# Fitting a nanobody to a molybdopterin synthase sulfur carrier

How does one binder cover a surface that mixes exposed hydrophobic side chains, clustered arginines and a glycine-rich tail? Nonpolar groups need close packing, while polar groups need partners to replace the water they lose. The molybdopterin synthase sulfur carrier subunit from an unclassified Spirochaetota bacterium poses this problem.

Target sequence: MNDSAAGAAGAGLSVSVRYLSAVREQAGKRRDEVRLPSGSTLAAAAEWIRSNRGIEVPGPALMSTLNGHGWAQLPEGTATVLRDGDEIALFPLLSGG

Starting nanobody: QVQLVESGGGLVQAGGSLRLSCAASGRYFEIDIMGWFRQAPGKERDIVAAIVWINGFPYYADSVKGRFTISRDNAKNTVYLQMNSLKPEDTAVYYCNAEYHLDDSYTPGTSWGQGTQVTVSS

A model of the two together, with the target as the first chain:
Amino acid sequence: MNDSAAGAAGAGLSVSVRYLSAVREQAGKRRDEVRLPSGSTLAAAAEWIRSNRGIEVPGPALMSTLNGHGWAQLPEGTATVLRDGDEIALFPLLSGG
Amino acid sequence: QVQLVESGGGLVQAGGSLRLSCAASGRYFEIDIMGWFRQAPGKERDIVAAIVWINGFPYYADSVKGRFTISRDNAKNTVYLQMNSLKPEDTAVYYCNAEYHLDDSYTPGTSWGQGTQVTVSS
């Protein structure tokens, strides 16, 4: 019944992507505000980042969080459904050398 | 540039605890990551723990998981390492590290503290 109203109210969601440390140089930006359709998953954000910034996430040289939680620890992984205002942070693999 | 001041090292018996502190000061645009590394005599400097500054995500080396806790105080630009159940193998110089940016232009910076000795006697 309200699918057209919900569709209009679902103009999308906004996800903040922060690029930290050496990832910032790769991205050429401190952050992005990414608009995605309502119902989008983390996979959609990952595809946006790959297509628009050339950053493969998840990837072997990269660590990633969603709202302070590592992507590898999310129960649904990249199938996790995003919400408006979610924050992604990308940073290099942490190591001693 | 960012200056790092460590404190809290010392001599402790096995099974004891110490709390390290590291305060960041100086000129920077944004701190990205702060953490702790250690170097024992004759060994390379190894990561111990790190914290992502904006969201508090912690990372721990396998050798310290469950015994050490990293935390931060954003208002003081200070990172802490609570070290519990200390072992002689934890004996090392502990170095604070910060990865940061100097300005809005993406110029990276890395700073190291001078180190604080932790000695765990058996």

Numbering runs sequentially along each chain, without an antibody scheme. All structures and binding effects here are computed, not measured. Each mutant is built from and compared with the reference, the best design so far, and every edit is in the binder.

## The sheet and the helix edge

What does V52A do in CDR2? It is favored by the calculation and becomes the reference. Alanine keeps valine's contact with target F91, while binder I33 gains target P92, and binder F37 and A50 reach target L94. Contacts from binder I54, Y59 and H101 to target L20, L94 and S21, respectively, are lost. The smaller side chain may let the binder settle differently against the tail.

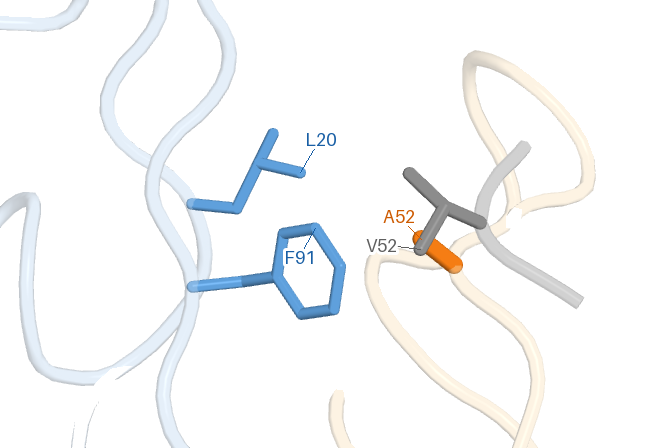
V52A near target L20 and F91, with the old side chain gray, the new one orange and target residues blue. These views use one predicted model apiece and draw its polar contacts as dashes; some don't hold up in repeat predictions, and the text doesn't count them.

How does Y106L in CDR3 compare? Predicted binding is about unchanged, so the reference stays. Leucine lies against target R24, E25, G28 and K29 as tyrosine does, but cannot hydrogen bond to the G28 backbone. Covering this patch seems to matter more than that bond.

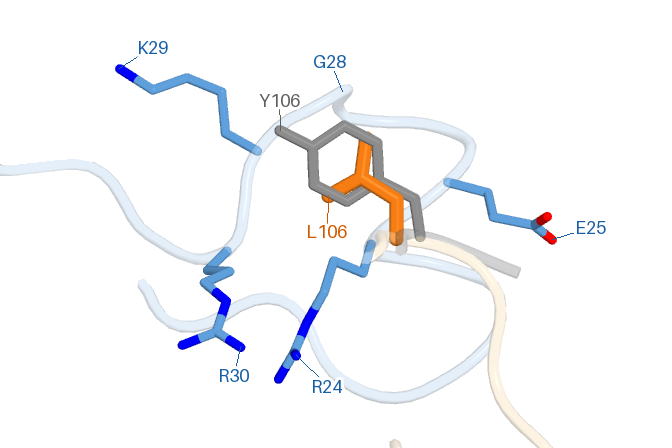
Y106L beside target R24, E25, G28, K29 and R30.

What follows from P108A, also in CDR3? This mutant is predicted to bind more weakly. Proline rests on target S21 and A22, whereas alanine keeps S21, loses A22 and forms a backbone hydrogen bond to target E25. Meanwhile binder T107 loses its own bond to E25. The ring probably supplies both packing and loop shape.

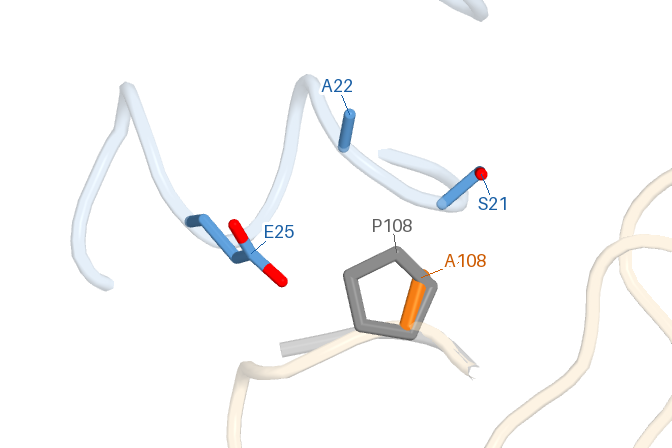
P108A with target S21, A22 and E25.

And D104T, in the same loop? The calculation strongly disfavors it, and finds no reliable binding arrangement. Binder D104 forms a salt bridge with target R30 in the starting design but only grazes it in the reference. So slight a contact does not explain the result, although charge attraction or loop conformation could contribute.

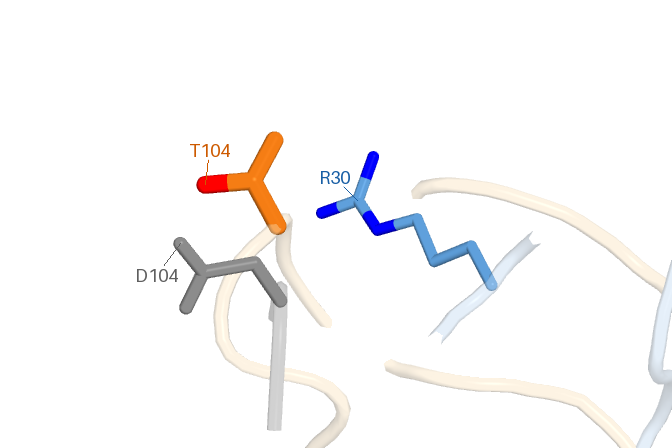
D104T next to target R30.

What happens with A52S? It is predicted to destabilize the complex greatly. Alanine's methyl group meets target F91, while the serine mutant cannot be placed with confidence. A hydroxyl here may give up water without finding a partner, so small size alone appears insufficient.

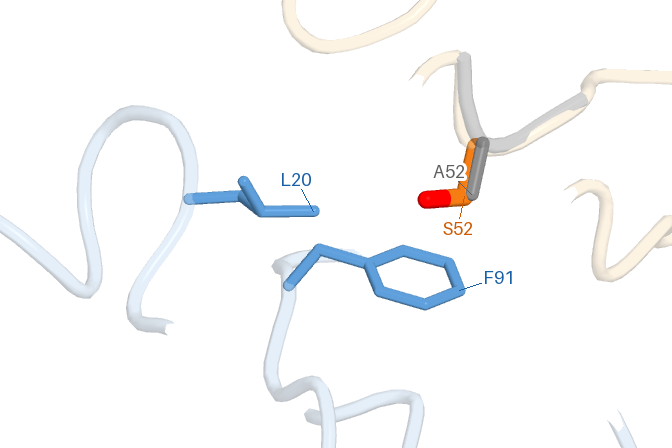
A52S laid onto the reference pose, near target L20 and F91.

Where does Y106R lead? Much weaker binding is predicted, with no dependable model of the complex. The tyrosine covers a stretch that includes target R24 and K29. Since uncharged leucine is tolerated, repulsion from these basic residues is a plausible cause, despite the nearby target E25.

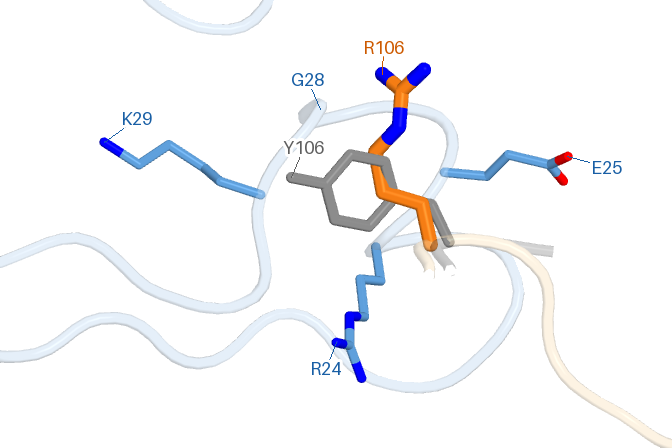
Y106R beside target R24, E25, G28 and K29.

## The tail and the adjoining strands

What is the effect of G35L in CDR1? This edit is heavily disfavored by the calculation, leaving the binder's position uncertain. Glycine only brushes target L94. A leucine side chain may crowd the space the tail needs, or disturb the nanobody's own packing.

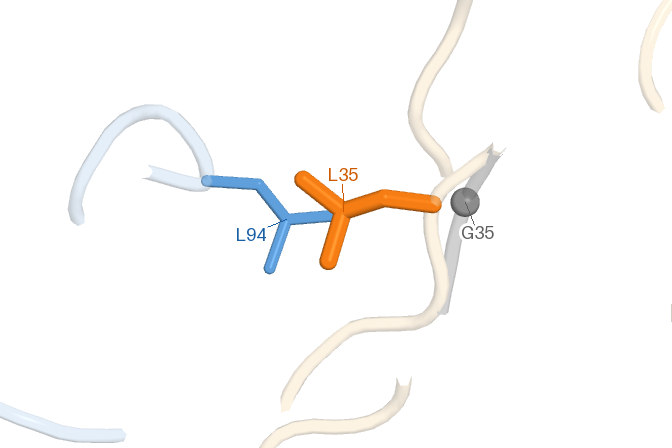
G35L laid onto the reference pose, next to target L94.

How does N55A in CDR2 fare? The mutant is predicted to bind far more weakly, and its placement is unresolved. Asparagine hydrogen bonds to target T65 and sits against target G68. Alanine has no side-chain group for that bond, which suggests a polar anchor is useful here.

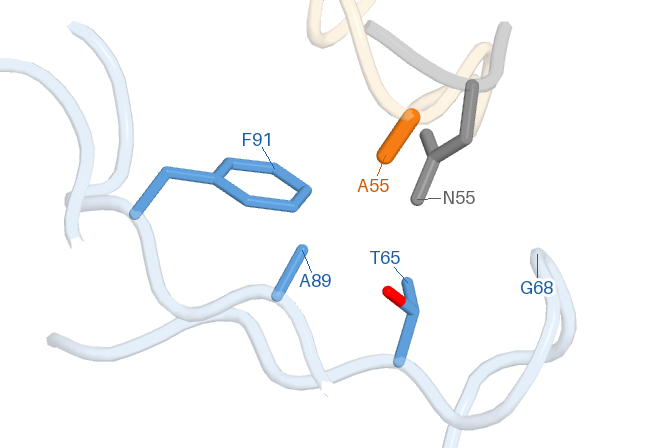
N55A laid onto the reference pose, among target T65, G68, A89 and F91.

What about I33L in CDR1? It is predicted to stabilize the complex, and joins V52A in the reference. Both isomers contact target F91, P92 and L94, but binder E99 now hydrogen bonds to the backbone of target S95. Moving the branch one carbon outward may improve the fit enough to align this polar contact.

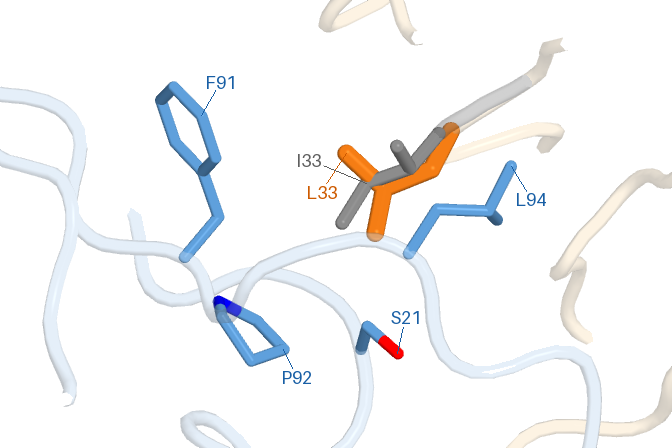
I33L with target S21, F91, P92 and L94.

## Around E25 and F91

What does T107V do in CDR3? The calculation disfavors it by a wide margin. Valine resembles threonine in shape and touches target E25, but cannot keep the hydrogen bond to it. Binder I47 also loses target L93, binder N97 loses L94, and binder E99 loses the S95 backbone bond. The hydroxyl may help position the loop for gripping the tail.

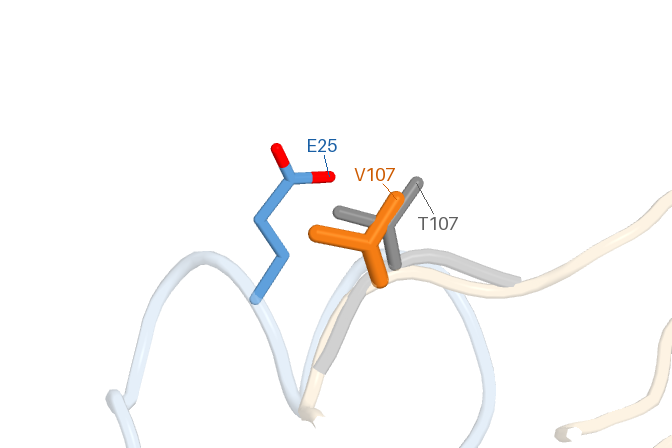
T107V next to target E25.

What comes of A52V, now that L33 is present? Restoring valine is predicted to weaken binding greatly. It still contacts target F91, but the binder shifts. Binder Y59 regains target L94, while binder F29, L33 and F37 lose target R30, P92 and L94, respectively. Two extra methyl groups apparently suffice to displace distant contacts.

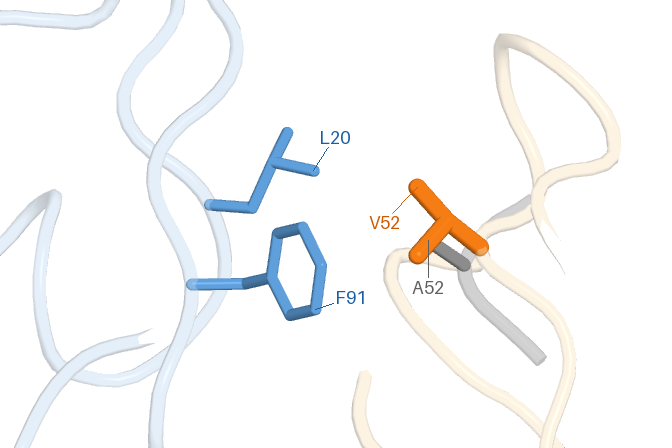
A52V near target L20 and F91.

And Y28G+A52V together? The pair is strongly disfavored by the calculation and yields no trustworthy placement. Binder Y28, in CDR1, has no consistent target contact, while A52 meets target F91. Because A52V alone is already very costly, this mutant says little about Y28G.

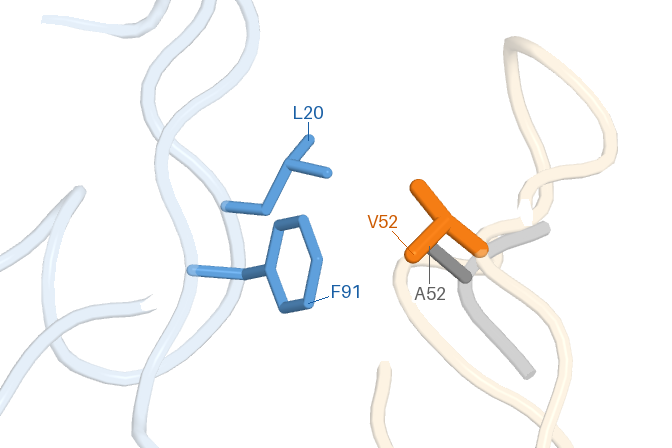
The A52V edit of the pair, near target L20 and F91.

## The arginines and the helix

How does E30Y in CDR1 compare? A large destabilization of the complex is predicted, with no settled binding position. Glutamate forms salt bridges with target R18 and R24. Tyrosine can stack against arginine but cannot balance its charge, which probably accounts for the loss.

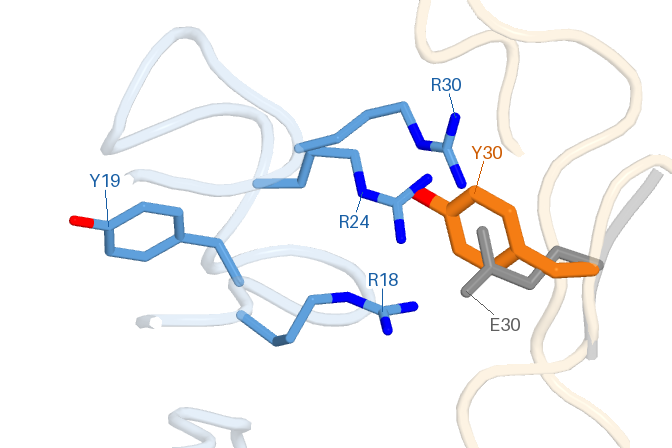
E30Y laid onto the reference pose, with target R18, Y19, R24 and R30.

What results from F29Y+S105T? This mutant is predicted to bind much more weakly and cannot be positioned reliably. Binder F29 in CDR1 lies against target R30, and binder S105 in CDR3 just skims target R24. One edit adds a hydroxyl and the other a methyl, but the contacts do not reveal which matters, or why.

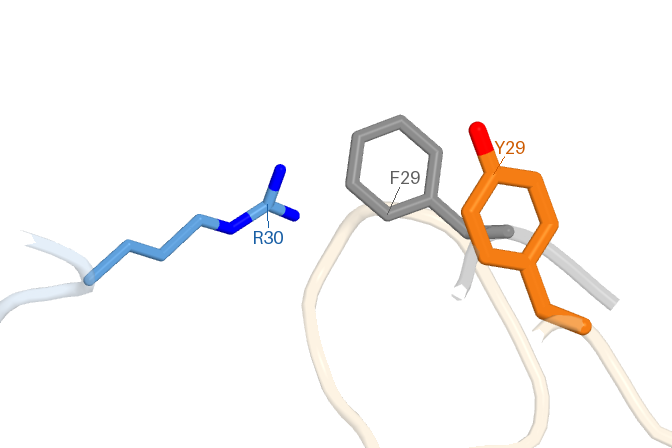
The F29Y edit of the pair, next to target R30.

What does E30K bring? The calculation sharply disfavors it, again without a credible arrangement. Lysine puts a positive charge where glutamate pairs with target R18 and R24. Taken with the tyrosine result, this points to a need for negative charge, since a neutral replacement also fares badly.

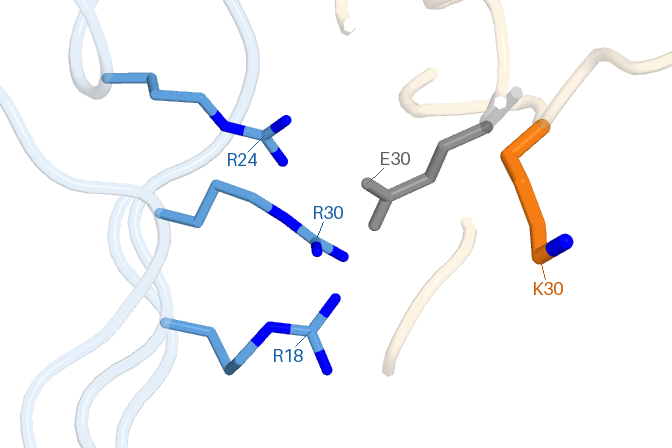
E30K laid onto the reference pose, with target R18, R24 and R30.

How does P108D fare? It is predicted to destabilize the complex severely, leaving the binding geometry in doubt. In this reference, proline contacts target S21. Aspartate removes the ring, as alanine does, and may also bring an unwelcome negative charge near target E25.

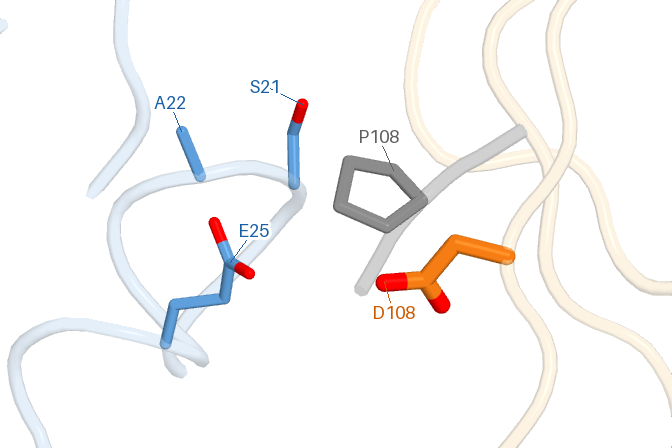
P108D laid onto the reference pose, with target S21, A22 and E25.

## CDR2 and CDR3 together

What is the outcome of W53L+Y106L? The mutant is predicted to bind more tightly, and both edits enter the reference. Neither residue at binder position 53 contacts the target consistently. L106 keeps target R24, E25, G28 and K29 covered, without the backbone bond. The earlier neutral result for Y106L hints at an indirect role for W53L, but that edit is never tested alone, and the contacts leave the gain unexplained.

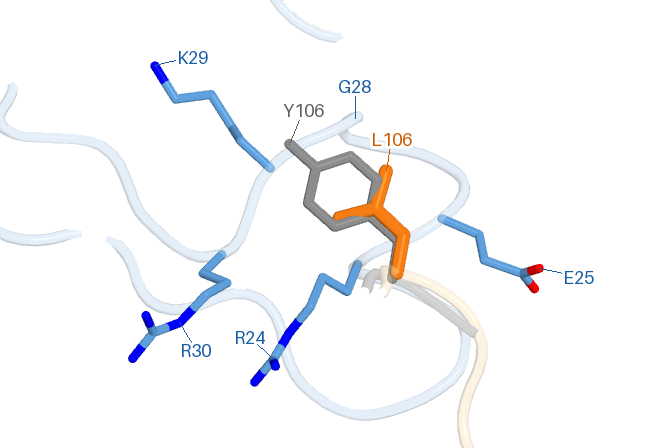
The Y106L edit of the pair, beside target R24, E25, G28, K29 and R30.

What happens with F57G+L106E? Far weaker binding is predicted, and no convincing complex emerges. Binder F57 spans target M63, T65, G70 and F91, a broad surface that glycine cannot cover. Glutamate at 106 replaces nonpolar packing with a charge near target E25. Either edit could be responsible.

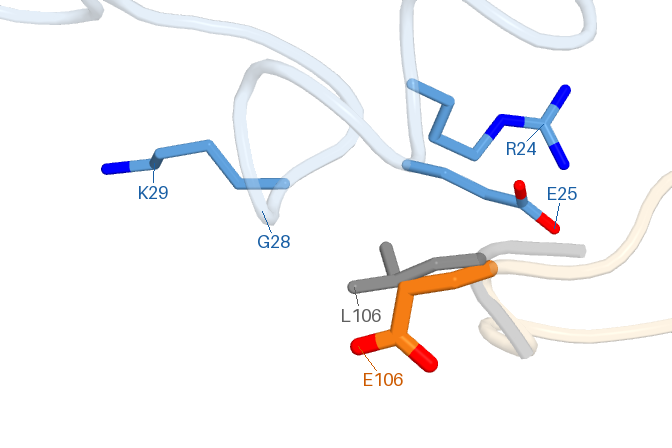
The L106E edit of the pair, beside target R24, E25, G28 and K29.

And N55H+H101T? The pair is disfavored by the calculation, so the reference stays. Histidine at 55 keeps the hydrogen bond to target T65 and the G68 contact, and adds packing against T65 and F91. Binder H101 rests against target R24, whereas threonine only grazes R24 and R30. The backbone of binder S105 gains a hydrogen bond to target R30. Lost packing at 101 may outweigh these additions, though the edits cannot be separated.

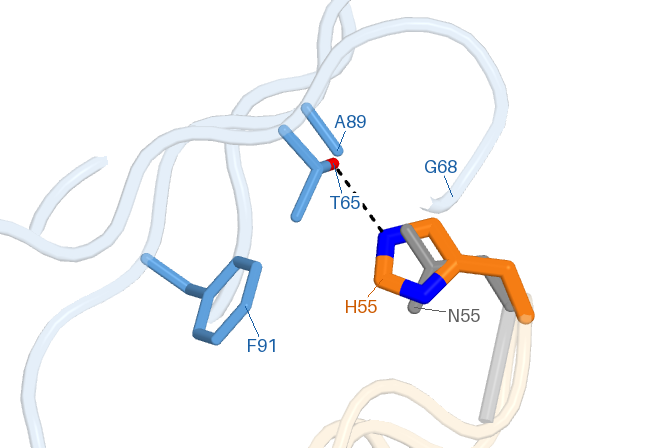
The N55H edit of the pair, among target T65, G68, A89 and F91.

## What the target wants

The best design overall carries I33L+V52A+W53L+Y106L. It is predicted to bind much more tightly than the start, with a confidently modelled interface.

Final nanobody: QVQLVESGGGLVQAGGSLRLSCAASGRYFEIDLMGWFRQAPGKERDIVAAIALINGFPYYADSVKGRFTISRDNAKNTVYLQMNSLKPEDTAVYYCNAEYHLDDSLTPGTSWGQGTQVTVSS

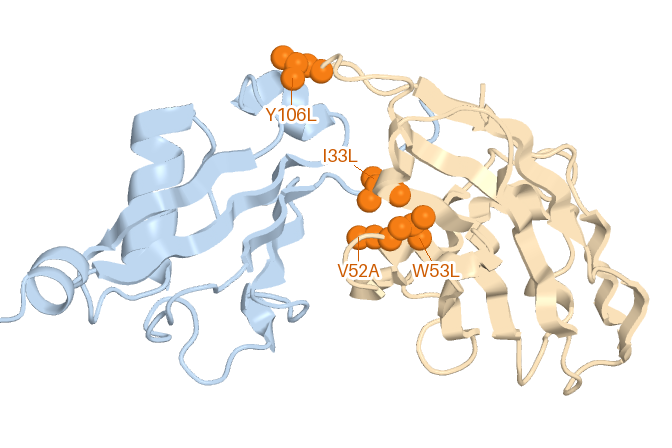
The whole final complex, with the target pale blue, the binder pale orange and side chains that differ from the start as orange spheres.

Around target F91 and L94, the predictions favor closely fitted nonpolar groups: leucine at binder 33, alanine at 52 and glycine left at 35. Binder F57 covers the neighboring sheet, although its contribution is not isolated. Binder F37, I47, N97, E99, T110 and W112 line the tail in the final model, but are not tested by any edit.

On the polar side, the predictions favor an acid at binder 30 facing the target arginines, and retaining aspartate at 104. They also favor hydrogen-bonding side chains at 55 for target T65 and at 107 for target E25. Beside the helix, they prefer proline at 108 and an uncharged, sizeable side chain at 106, either leucine or tyrosine.

The calculations argue against extra bulk at binder 35 or 52, a hydroxyl at 52, positive charge at 30 or 106, and nonpolar replacements for the polar anchors at 55 and 107.